Target, a putative cysteine synthase from Sinorhizobium fredii: MLHTTVTQLIGQTPVMSIDVPGRNATLVLKIEKNNPGGSMKDRMARSMVIAALQDGRLPPGGTIVESSSGNTGTGLALAALEFGLRFIAVVDHHAAPDKIRMMRALGAEIRYVEGDFREDEVAVVERQRLAAQLGAQLPGALFMNQSDNPANPEGYTGLVDELVAQLPDGIDAFVGCVGTGGSMTGISQRLKRNNPAVRTIAVEPAGSIVFGKPGHPYYQSGTGTPAGDEVGKVLDYGCIDEGVQVTDTQAFETARYIARRKGLLVGGSTGGAIYKALEFIGAGKLTGTVVTTVADGGEKYLGTIFDEEWMAKRRLLDPAIAAQLDGWLFGKARAA

Starting minibinder: SPEELFRQAYKYLLMGRFEEALKRLEEVVKENPDHPRALYNIALVHFWQGNTEKSIETFERAIEVDPSNVLYWGWLAFLLYRTGRPEEARKVLEEGLQRFPESERLKELLERLKKE

The predicted pose of the binder on its target:
């Protein structure tokens, strides 16, 4: 297949299975880290930009603006290059330097929010305010507004079409992470349109407020809604059968486990989704073909999740997690 | 129906499936050759597929069908400029500004060209 643009490389990602024969289940991983920007966010970034160009909200040669220091920012930087646009990424002082460097390498302009924030503060409100302000004030600019943009979830309908073609015997459950709600909504709505019986399980960090639990800090990036922020307006609770929480320890130890046992470097949110999928499988609550996404790669977390000192200083190591995973993957269901 | 074809094309566009989108858009134009929104989207798809000359031709057709849409003028000028045809881009912008003298976008594009 000969492609001429980078955005043509978005999607058509492979699947990989992990059989759990003692539990009558197969865990299928949709490898979204293989997108050119390194994450599934490439799909929604392209979708949001195409929608805005198509309907005229964004003029030729215009400027896109977004509050993001992570995977959405990288995806938007790629889309901006492809479609001849400028991209302004609004960030705060908590932004990881390597993520900033990646966006700059792709031609993004970086704008920091002004003000003195404590180390434990998240400047989400100020980032969104500045992004909206820039979108409104700069000529030919538009704030993408991923948390309230219907093109966000719509960008994931192609992911489901790929899964259906790759898994012709069907999909019994989807276990996905929830941040803005774009991917969880887009994937779940499309799966249920194809098969209303499919189980959809949304995974958020412990301390995230998406499903009404008390907020507290967590280390998982690119997922959840922290205290003080609002749940994304794009999230459709009606397409979610169950919302569950995963701790940082469970998520990160699972990411480390999958790297050692399967040779697949996954990000923290993927570790959380795999942990919960295997927990549900191990408990007999899910059988058949259970799908989750490898939303981004572990290569971005070599200095954190895959750094023993970083994990130990934060009290995130727990060898019992590997034993739990071994039990779910290699143990046998007890005879009824 | 042309509305259903357009909705299908739009969904394919958001997925980045430009060939499938183009097929639906061309069916719309086959039934209504002067459908301005379909011509606009066909031109964009050609640009996004790297078929820049075909994109330029299609924007020229869109202007011919509906000269009142300032976006078509901006796109045509932008594509001409981006492909190393600044004199043609300037003529399009000057003609566009005669029709849309208040267009901040066309003024901005023209100023960008004058700096070079």
């Amino acid at each position: 297949m000969l492609h001429t643009t980078v955005t043509q490389l978005i999607g058509q990602t492979p699947v990989m299975s992990i059989d759990v024969p003692g539990r009558n289940a197969t865990l299928v991983l949709k490898i979204e880290k293989n997108n050119p920007g390194g994450s599934m966010k490439d799909r929604m970034a392209r979708s949001m930009v195409i929608a805005a160009l198509q309907d005229g909200r964004l003029p030729p040669g215009g400027t896109i603006v977004e509050s993001s220091s992570g995977n959405t920012g990288t995806g938007l930087a790629l889309a901006a290059l492809e479609f001849g646009l400028r991209f302004i990424a609004v960030v705060d002082h908590h932004a990881a330097p390597d993520k900033i460097r990646m966006m700059r390498a792709l031609g993004a302009e970086i704008r920091y929010v002004e003000g003195d924030f404590r180390e434990d503060e998240v400047a989400v409100v100020e980032r969104q305010r500045l992004a909206a302000q820039l979108g409104a004030q700069l000529p030919g600019a538009l704030f993408m507004n991923q948390s309230d943009n219907p093109a966000n979830p719509e960008g994931y309908t192609g992911l489901v079409d790929e899964l259906v073609a790759q898994l012709p015997d069907g999909i019994d459950a989807f276990v996905g992470c929830v941040g803005t709600g774009g991917s969880m909504t887009g994937i779940s709505q499309r799966l249920k349109r194809n098969n209303p019986a499919v189980r959809t399980i949304a995974v958020e960090p412990a301390g995230s407020i998406v499903f009404g639990k008390p907020g507290h800090p967590y280390y998982q990036s690119g997922t959840g809604t922290p205290a003080g922020d609002e749940v994304g307006k794009v999230l459709d609770y009606g397409c979610i059968d169950e919302g569950v929480q995963v701790t940082d320890t469970q998520a990160f130890e699972t990411a480390r486990y999958i790297a050692r046992r399967k040779g697949l470097l996954v990000g923290g949110s993927t570790g959380g989704a795999i942990y919960k999928a295997l927990e549900f499988i191990g408990a007999g609550k899910l059988t058949g073909t259970v799908v989750t996404t490898v939303a981004d790669g572990g290569e971005k977390y070599l200095g954190t999740i895959f750094d023993e000192e970083w994990m130990a200083k934060r009290r995130l190591l727990d060898p019992a997690i590997a034993a739990q995973l071994d039990g779910w993957l290699f143990g046998k269901a007890r005879a009824a | 129906s042309p509305e259903e074809l357009f909705r299908q094309a739009y969904k394919y566009l958001l997925m980045g499936r430009f060939e499938e989108a183009l097929k639906r858009l061309e069916e719309v134009v086959k039934e209504n050759p002067d459908h301005p929104r379909a011509l606009y989207n066909i031109a964009l798809v050609h640009f996004w597929q790297g078929n820049t000359e075909k994109s330029i031709e299609t924007f020229e057709r869109a202007i011919e069908v509906d000269p009142s849409n300032v976006l078509y003028w901006g796109w045509l000028a932008f594509l001409l400029y981006r492909t190393g045809r600044p004199e043609e881009a300037r003529k399009v912008l000057e003609e566009g500004l005669q029709r849309f003298p208040e267009s901040e976008r066309l003024k901005e594009l023209l100023e960008r060209l004058k700096k070079e």

All structures here are computed rather than measured, so every effect on binding is a prediction.

## Variant 1

Q: How does Q49L/G74A compare with the starting binder, our first template?

A: It probably matches the template, which stays. In binder helix 5, A74 adds a methyl group against target P60, which glycine only grazes. In helix 3, L49 remains peripheral, brushing target T4 and now Q8. The added packing brings the pair no clear benefit.

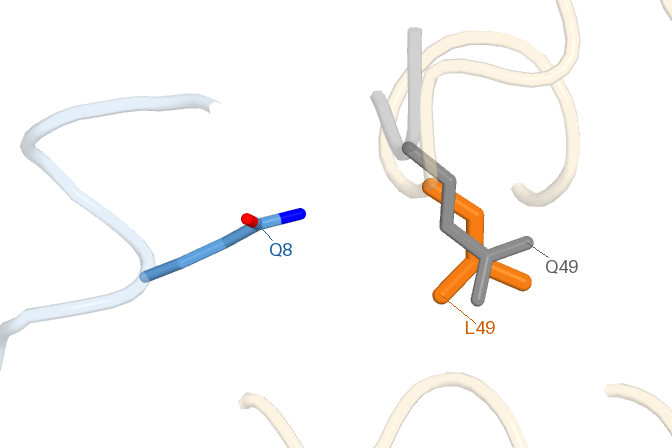
Q49L beside target Q8, with the old side chain gray, the new one orange and the target blue. In every panel, a dashed line is a polar contact in that particular model; some don't hold up in repeat predictions, and the text doesn't count them.

## Variant 2

Q: In the model, does F47Y/G74A tighten or loosen the complex?

A: It tightens the modelled complex slightly and becomes the template. A74 again rests against target P60, while Y47 in helix 3 gives up phenylalanine's faint contact with target F83. The nonpolar contact with proline may help, but neither edit is tested alone.

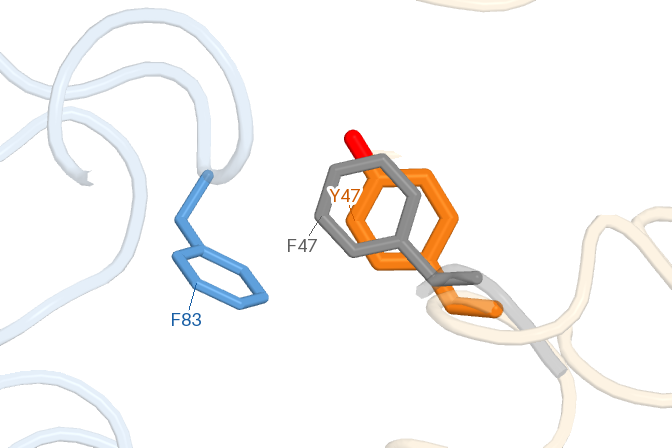
F47Y near target F83.

## Variant 3

Q: How does Y47F/R82Y affect the thermodynamic favourability of binding?

A: It is predicted to be about the same, so the template stays. F47 gains packing against target F83. In helix 5, R82 skims target E82 and G84, and Y82 skims only G84. The effects may be small or may cancel.

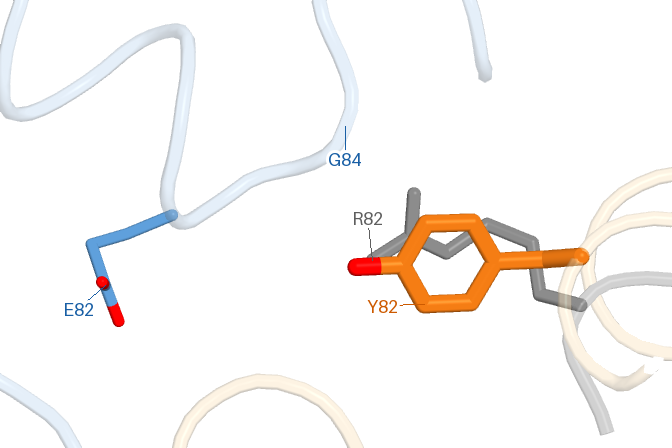
R82Y near target E82 and G84.

## Variant 4

Q: How does Y40T fare against the template?

A: It probably underperforms and is dropped. Y40 in helix 3 hydrogen-bonds to the backbone of target L53 and lies against target Q54. Threonine keeps neither contact: it also has a hydroxyl, but is presumably too short to deliver it there.

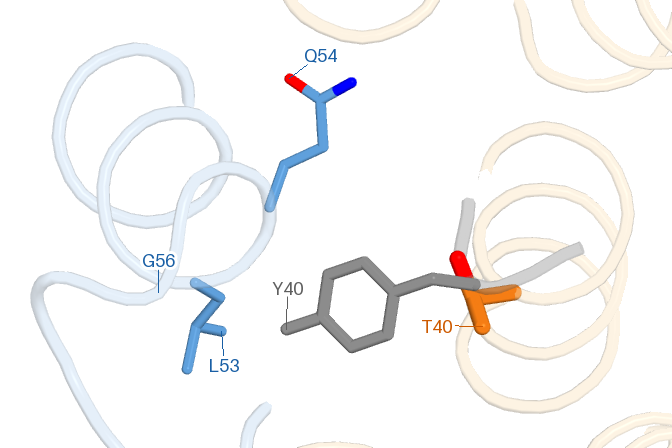
Y40T with target L53, Q54 and G56.

## Variant 5

Q: Does Y47M tighten or loosen the modelled complex?

A: The computed complex is slightly tighter, and M47 enters the template. Neither side chain touches the target steadily, and binder K11 loses its salt bridge to target E154, so the contacts do not explain the gain.

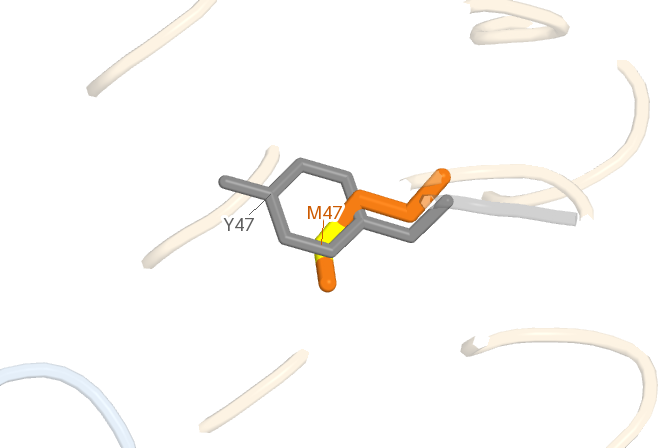
Y47M, with no target residue close enough to draw.

## Variant 6

Q: What does M47F/R112Q do to the favourability of binding?

A: Predicted favourability is essentially unaffected, and the template stays. In helix 7, the shorter Q112 loses arginine's hydrogen bond to the backbone of target G61, while F47 just reaches target F83. That bond appears dispensable in this combination.

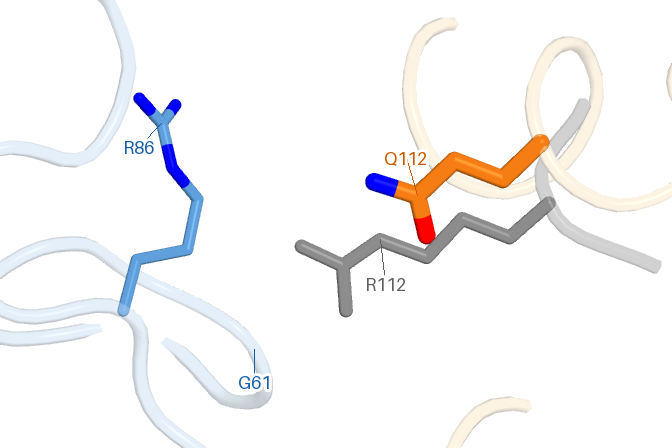
R112Q near target G61 and R86.

## Variant 7

Q: How does M47F/F78Y compare with the template?

A: It probably underperforms and is set aside. F78 in helix 5 covers target loop residues P60, G61 and G84, whereas Y78 keeps only P60. Binder position 47 makes no steady contact before or after. The added hydroxyl may fit poorly against these loops, though its effect is not isolated.

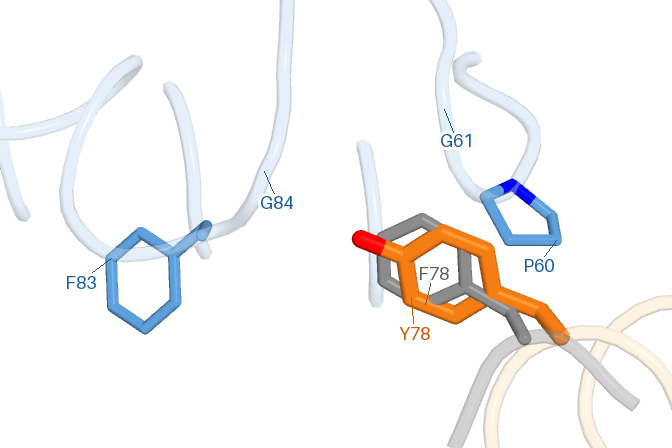
F78Y with target P60, G61, F83 and G84.

## Variant 8

Q: Is the modelled complex tighter or looser with F6W/M47F?

A: It is predicted to be looser, so neither edit is kept. W6 in helix 1 only grazes target Q54, as F6 does, and F47 gains packing against target F83. These contacts leave the loss unexplained.

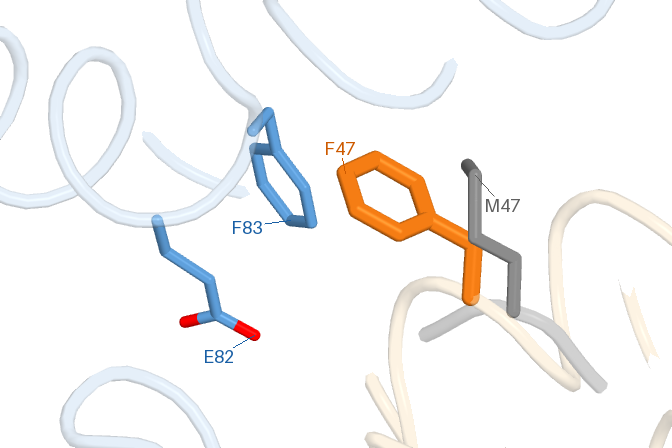
M47F near target E82 and F83.

## Variant 9

Q: How does the favourability of binding respond to R17K/M47F?

A: It is computed to be about level, and the template stays. In a binder loop, K17 preserves arginine's salt bridge to target D161, suggesting that either positive side chain serves. F47 meets target F83, while binder L14 and Y40 lose packing against target I50 and Q54, respectively.

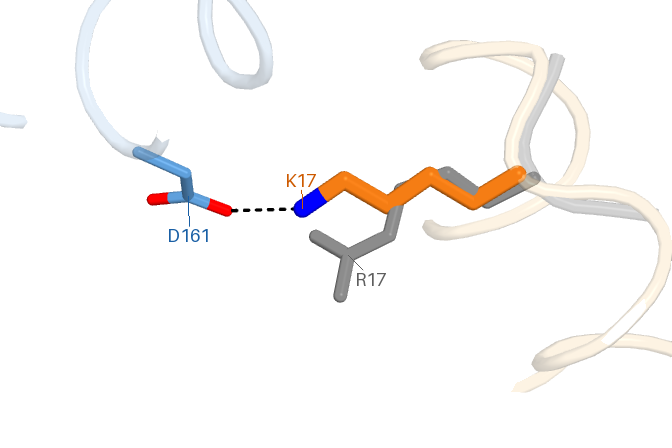
R17K beside target D161.

## Variant 10

Q: How does W48F measure up to the template?

A: It probably outperforms the template and replaces it. Both rings, projecting from helix 3, contact the target's hydrophobic I50, L53 and F83. The smaller, wholly nonpolar phenyl ring may fit this patch more comfortably, although it gains no partner and binder Y40 loses packing against target Q54.

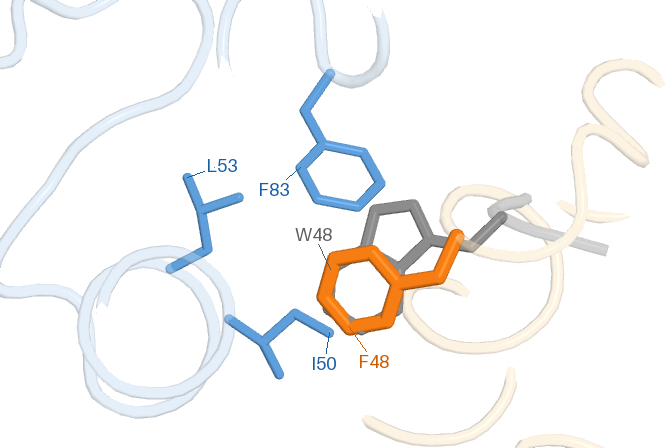
W48F with target I50, L53 and F83.

## Variant 11

Q: In the model, does M47F/F48W/L71R tighten or loosen the complex?

A: It loosens the modelled complex and is dropped. In helix 5, R71 replaces a marginal leucine, hydrogen-bonding to the backbone of target D55 and resting on G56. F47 packs more fully against target F83, but W48 loses target L53. Undoing W48F plausibly outweighs the new contacts.

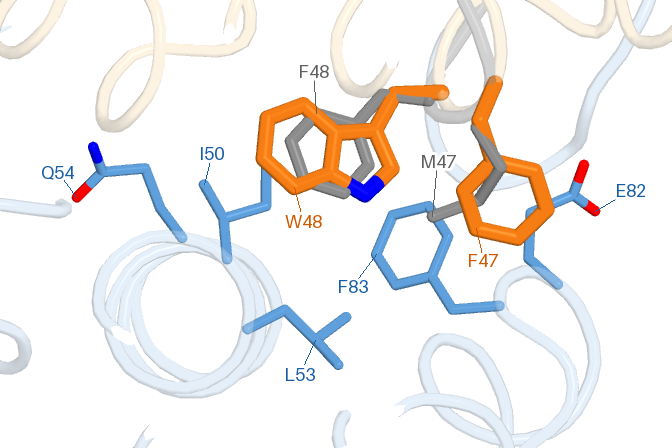
M47F/F48W with target I50, L53, Q54, E82 and F83.

## Variant 12

Q: How does K11Q/M47F/F48W affect the favourability of binding?

A: Predicted favourability goes down, and the template stays. Neutral Q11 in helix 1 cannot keep lysine's salt bridge to target E154. F47 and W48 both contact the hydrophobic patch. The return of tryptophan could itself explain the decline, leaving the bridge's value uncertain.

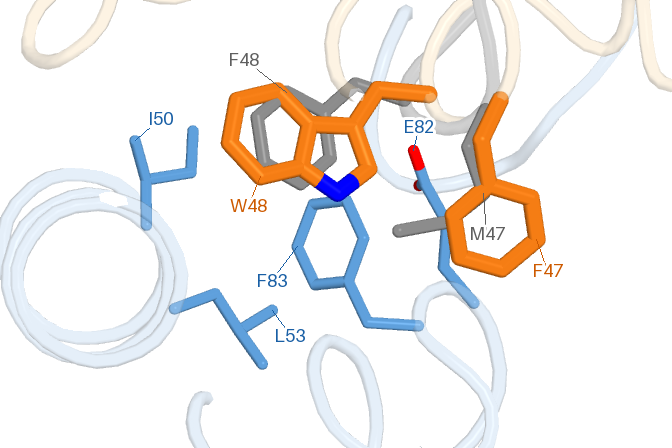
M47F/F48W with target I50, L53, E82 and F83.

## Variant 13

Q: How does M47F/F48W/R112L fare against the template?

A: It probably underperforms by a wide margin and is discarded. F47 and W48 cover the hydrophobic patch, but L112 loses the hydrogen bond to target G61, and binder R82 loses one to target E82. Variant 6 tolerates losing the G61 bond, so any cost beyond F48W may reflect leucine's nonpolar character.

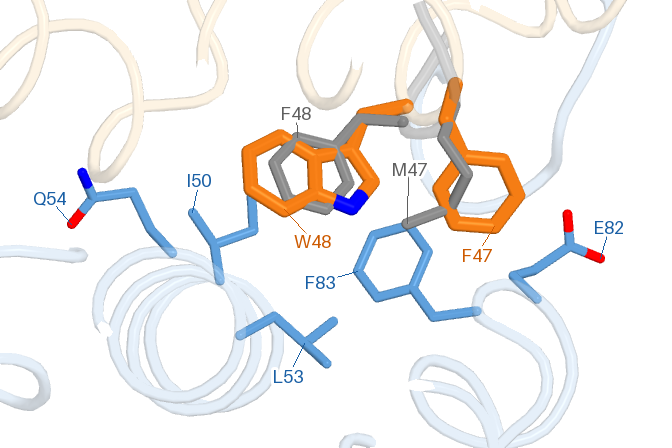
M47F/F48W near target I50, L53, Q54, E82 and F83.

## Variant 14

Q: Does R37Y/M47F/F48W tighten or loosen the modelled complex?

A: The computed complex is far looser, so the template stays. In helix 3, Y37 gains a hydrogen bond to target Q54 that R37 lacks, while binder L44 loses its packing there. F47 and W48 retain their hydrophobic partners. Disturbance around target Q54 may compound the cost of F48W.

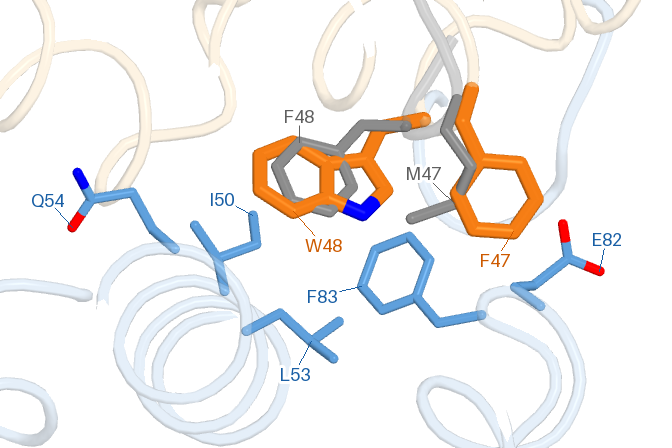
M47F/F48W beside target I50, L53, Q54, E82 and F83.

## Variant 15

Q: What does V28A/M47F/F48W do to the favourability of binding?

A: It is predicted to fall sharply, and no edit is kept. F47 and W48 contact the same patch, and binder L44 again loses target Q54. Neither V28 nor A28 in helix 2 steadily touches the target. Alanine might weaken the binder's internal packing, but interface contacts cannot explain so large a fall.

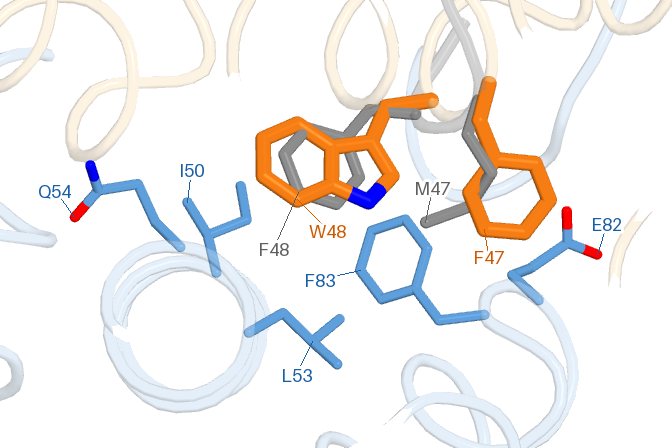
M47F/F48W with target I50, L53, Q54, E82 and F83.

## Variant 16

Q: How does M47F/F78W compare with the template?

A: It probably outperforms it slightly, and both edits are carried forward. W78 keeps phenylalanine's contacts with target P60, G61 and G84, and F47 settles against target F83, which M47 only brushes. A broad indole may suit the backbone that glycines leave exposed, though the credit cannot be divided.

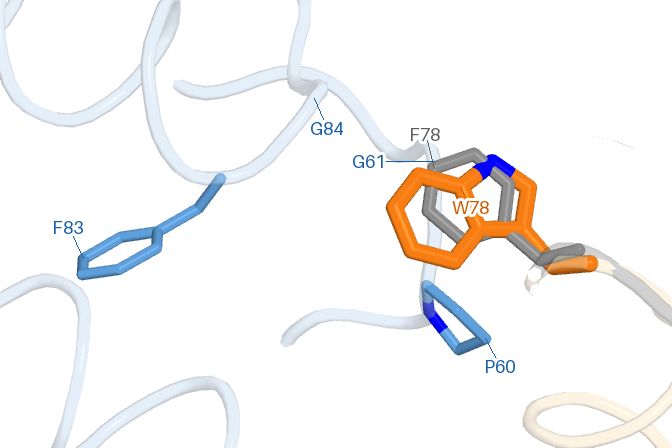
F78W with target P60, G61, F83 and G84.

## Variant 17

Q: Is the modelled complex tighter or looser with R7E/F48W/W78F?

A: It is predicted to be much looser, and the template stays. Both aromatic edits keep their partners but undo adopted changes. Position 7 in helix 1 has no steady target contact either way, yet binder K11 loses its bridge to target E154. The new negative charge might divert that lysine, adding to the cost of the reversals.

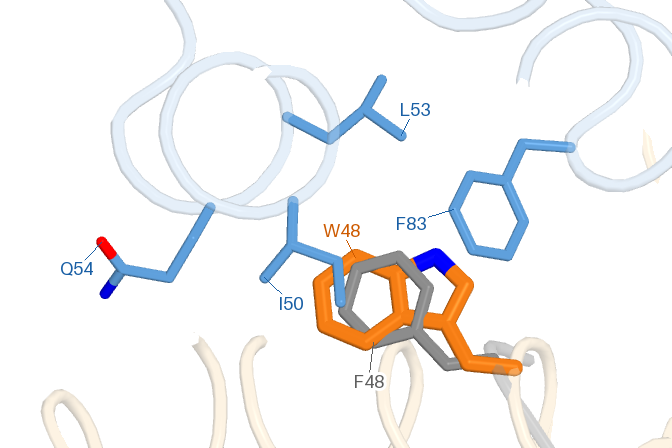
F48W with target I50, L53, Q54 and F83.

## Variant 18

Q: How does M15L/F48W/W78F affect the favourability of binding?

A: Computed favourability drops steeply, so the template stays. In helix 1, L15 keeps the backbone hydrogen bond to target R46 and contact with G158, but trades target T157 for G155. W48 keeps its partners, while F78 loses target G84. Binder K11 loses target E154 and sits near the like-charged target R193. Branched leucine may shift this region, but the two reversals obscure its share.

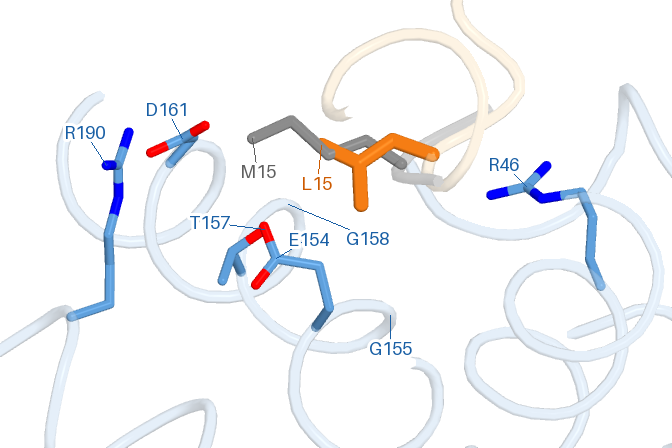
M15L with target R46, E154, G155, T157, G158, D161 and R190.

## What the predictions favour

The best design comes from variant 16, differs from the start by W48F/G74A/F78W, and is predicted to bind far better.

Final sequence: SPEELFRQAYKYLLMGRFEEALKRLEEVVKENPDHPRALYNIALVHFFQGNTEKSIETFERAIEVDPSNVLYWAWLAWLLYRTGRPEEARKVLEEGLQRFPESERLKELLERLKKE

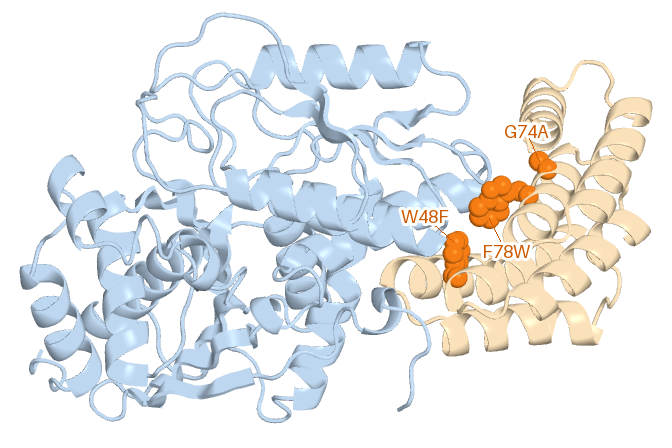
The final complex, with the target pale blue, the binder pale orange and side chains that differ from the start as orange spheres.

The predictions favour nonpolar side chains on two neighbouring target surfaces. Against target I50, L53 and F83, phenylalanine at binder position 48 is the clearest single gain. Against target P60, G61 and G84, the best design uses W78, supported at P60 by A74 and W75, although neither G74A nor F78W is tested alone. Binder position 47 accepts methionine or phenylalanine.

Among polar contacts, the models favour binder Y40, which is long enough to reach the target backbone at L53 and Q54. Positive side chains at binder positions 11 and 17 complement target E154 and D161, though the first bridge comes and goes. Binder L14, M15 and F18 supply further packing.

The predictions argue against shortening Y40 to threonine or restoring W48. Less certainly, since they appear only in combinations, they also disfavour F78Y, M15L, R37Y and R112L, along with F6W, R7E and V28A, which lie at or beyond the edge of the interface.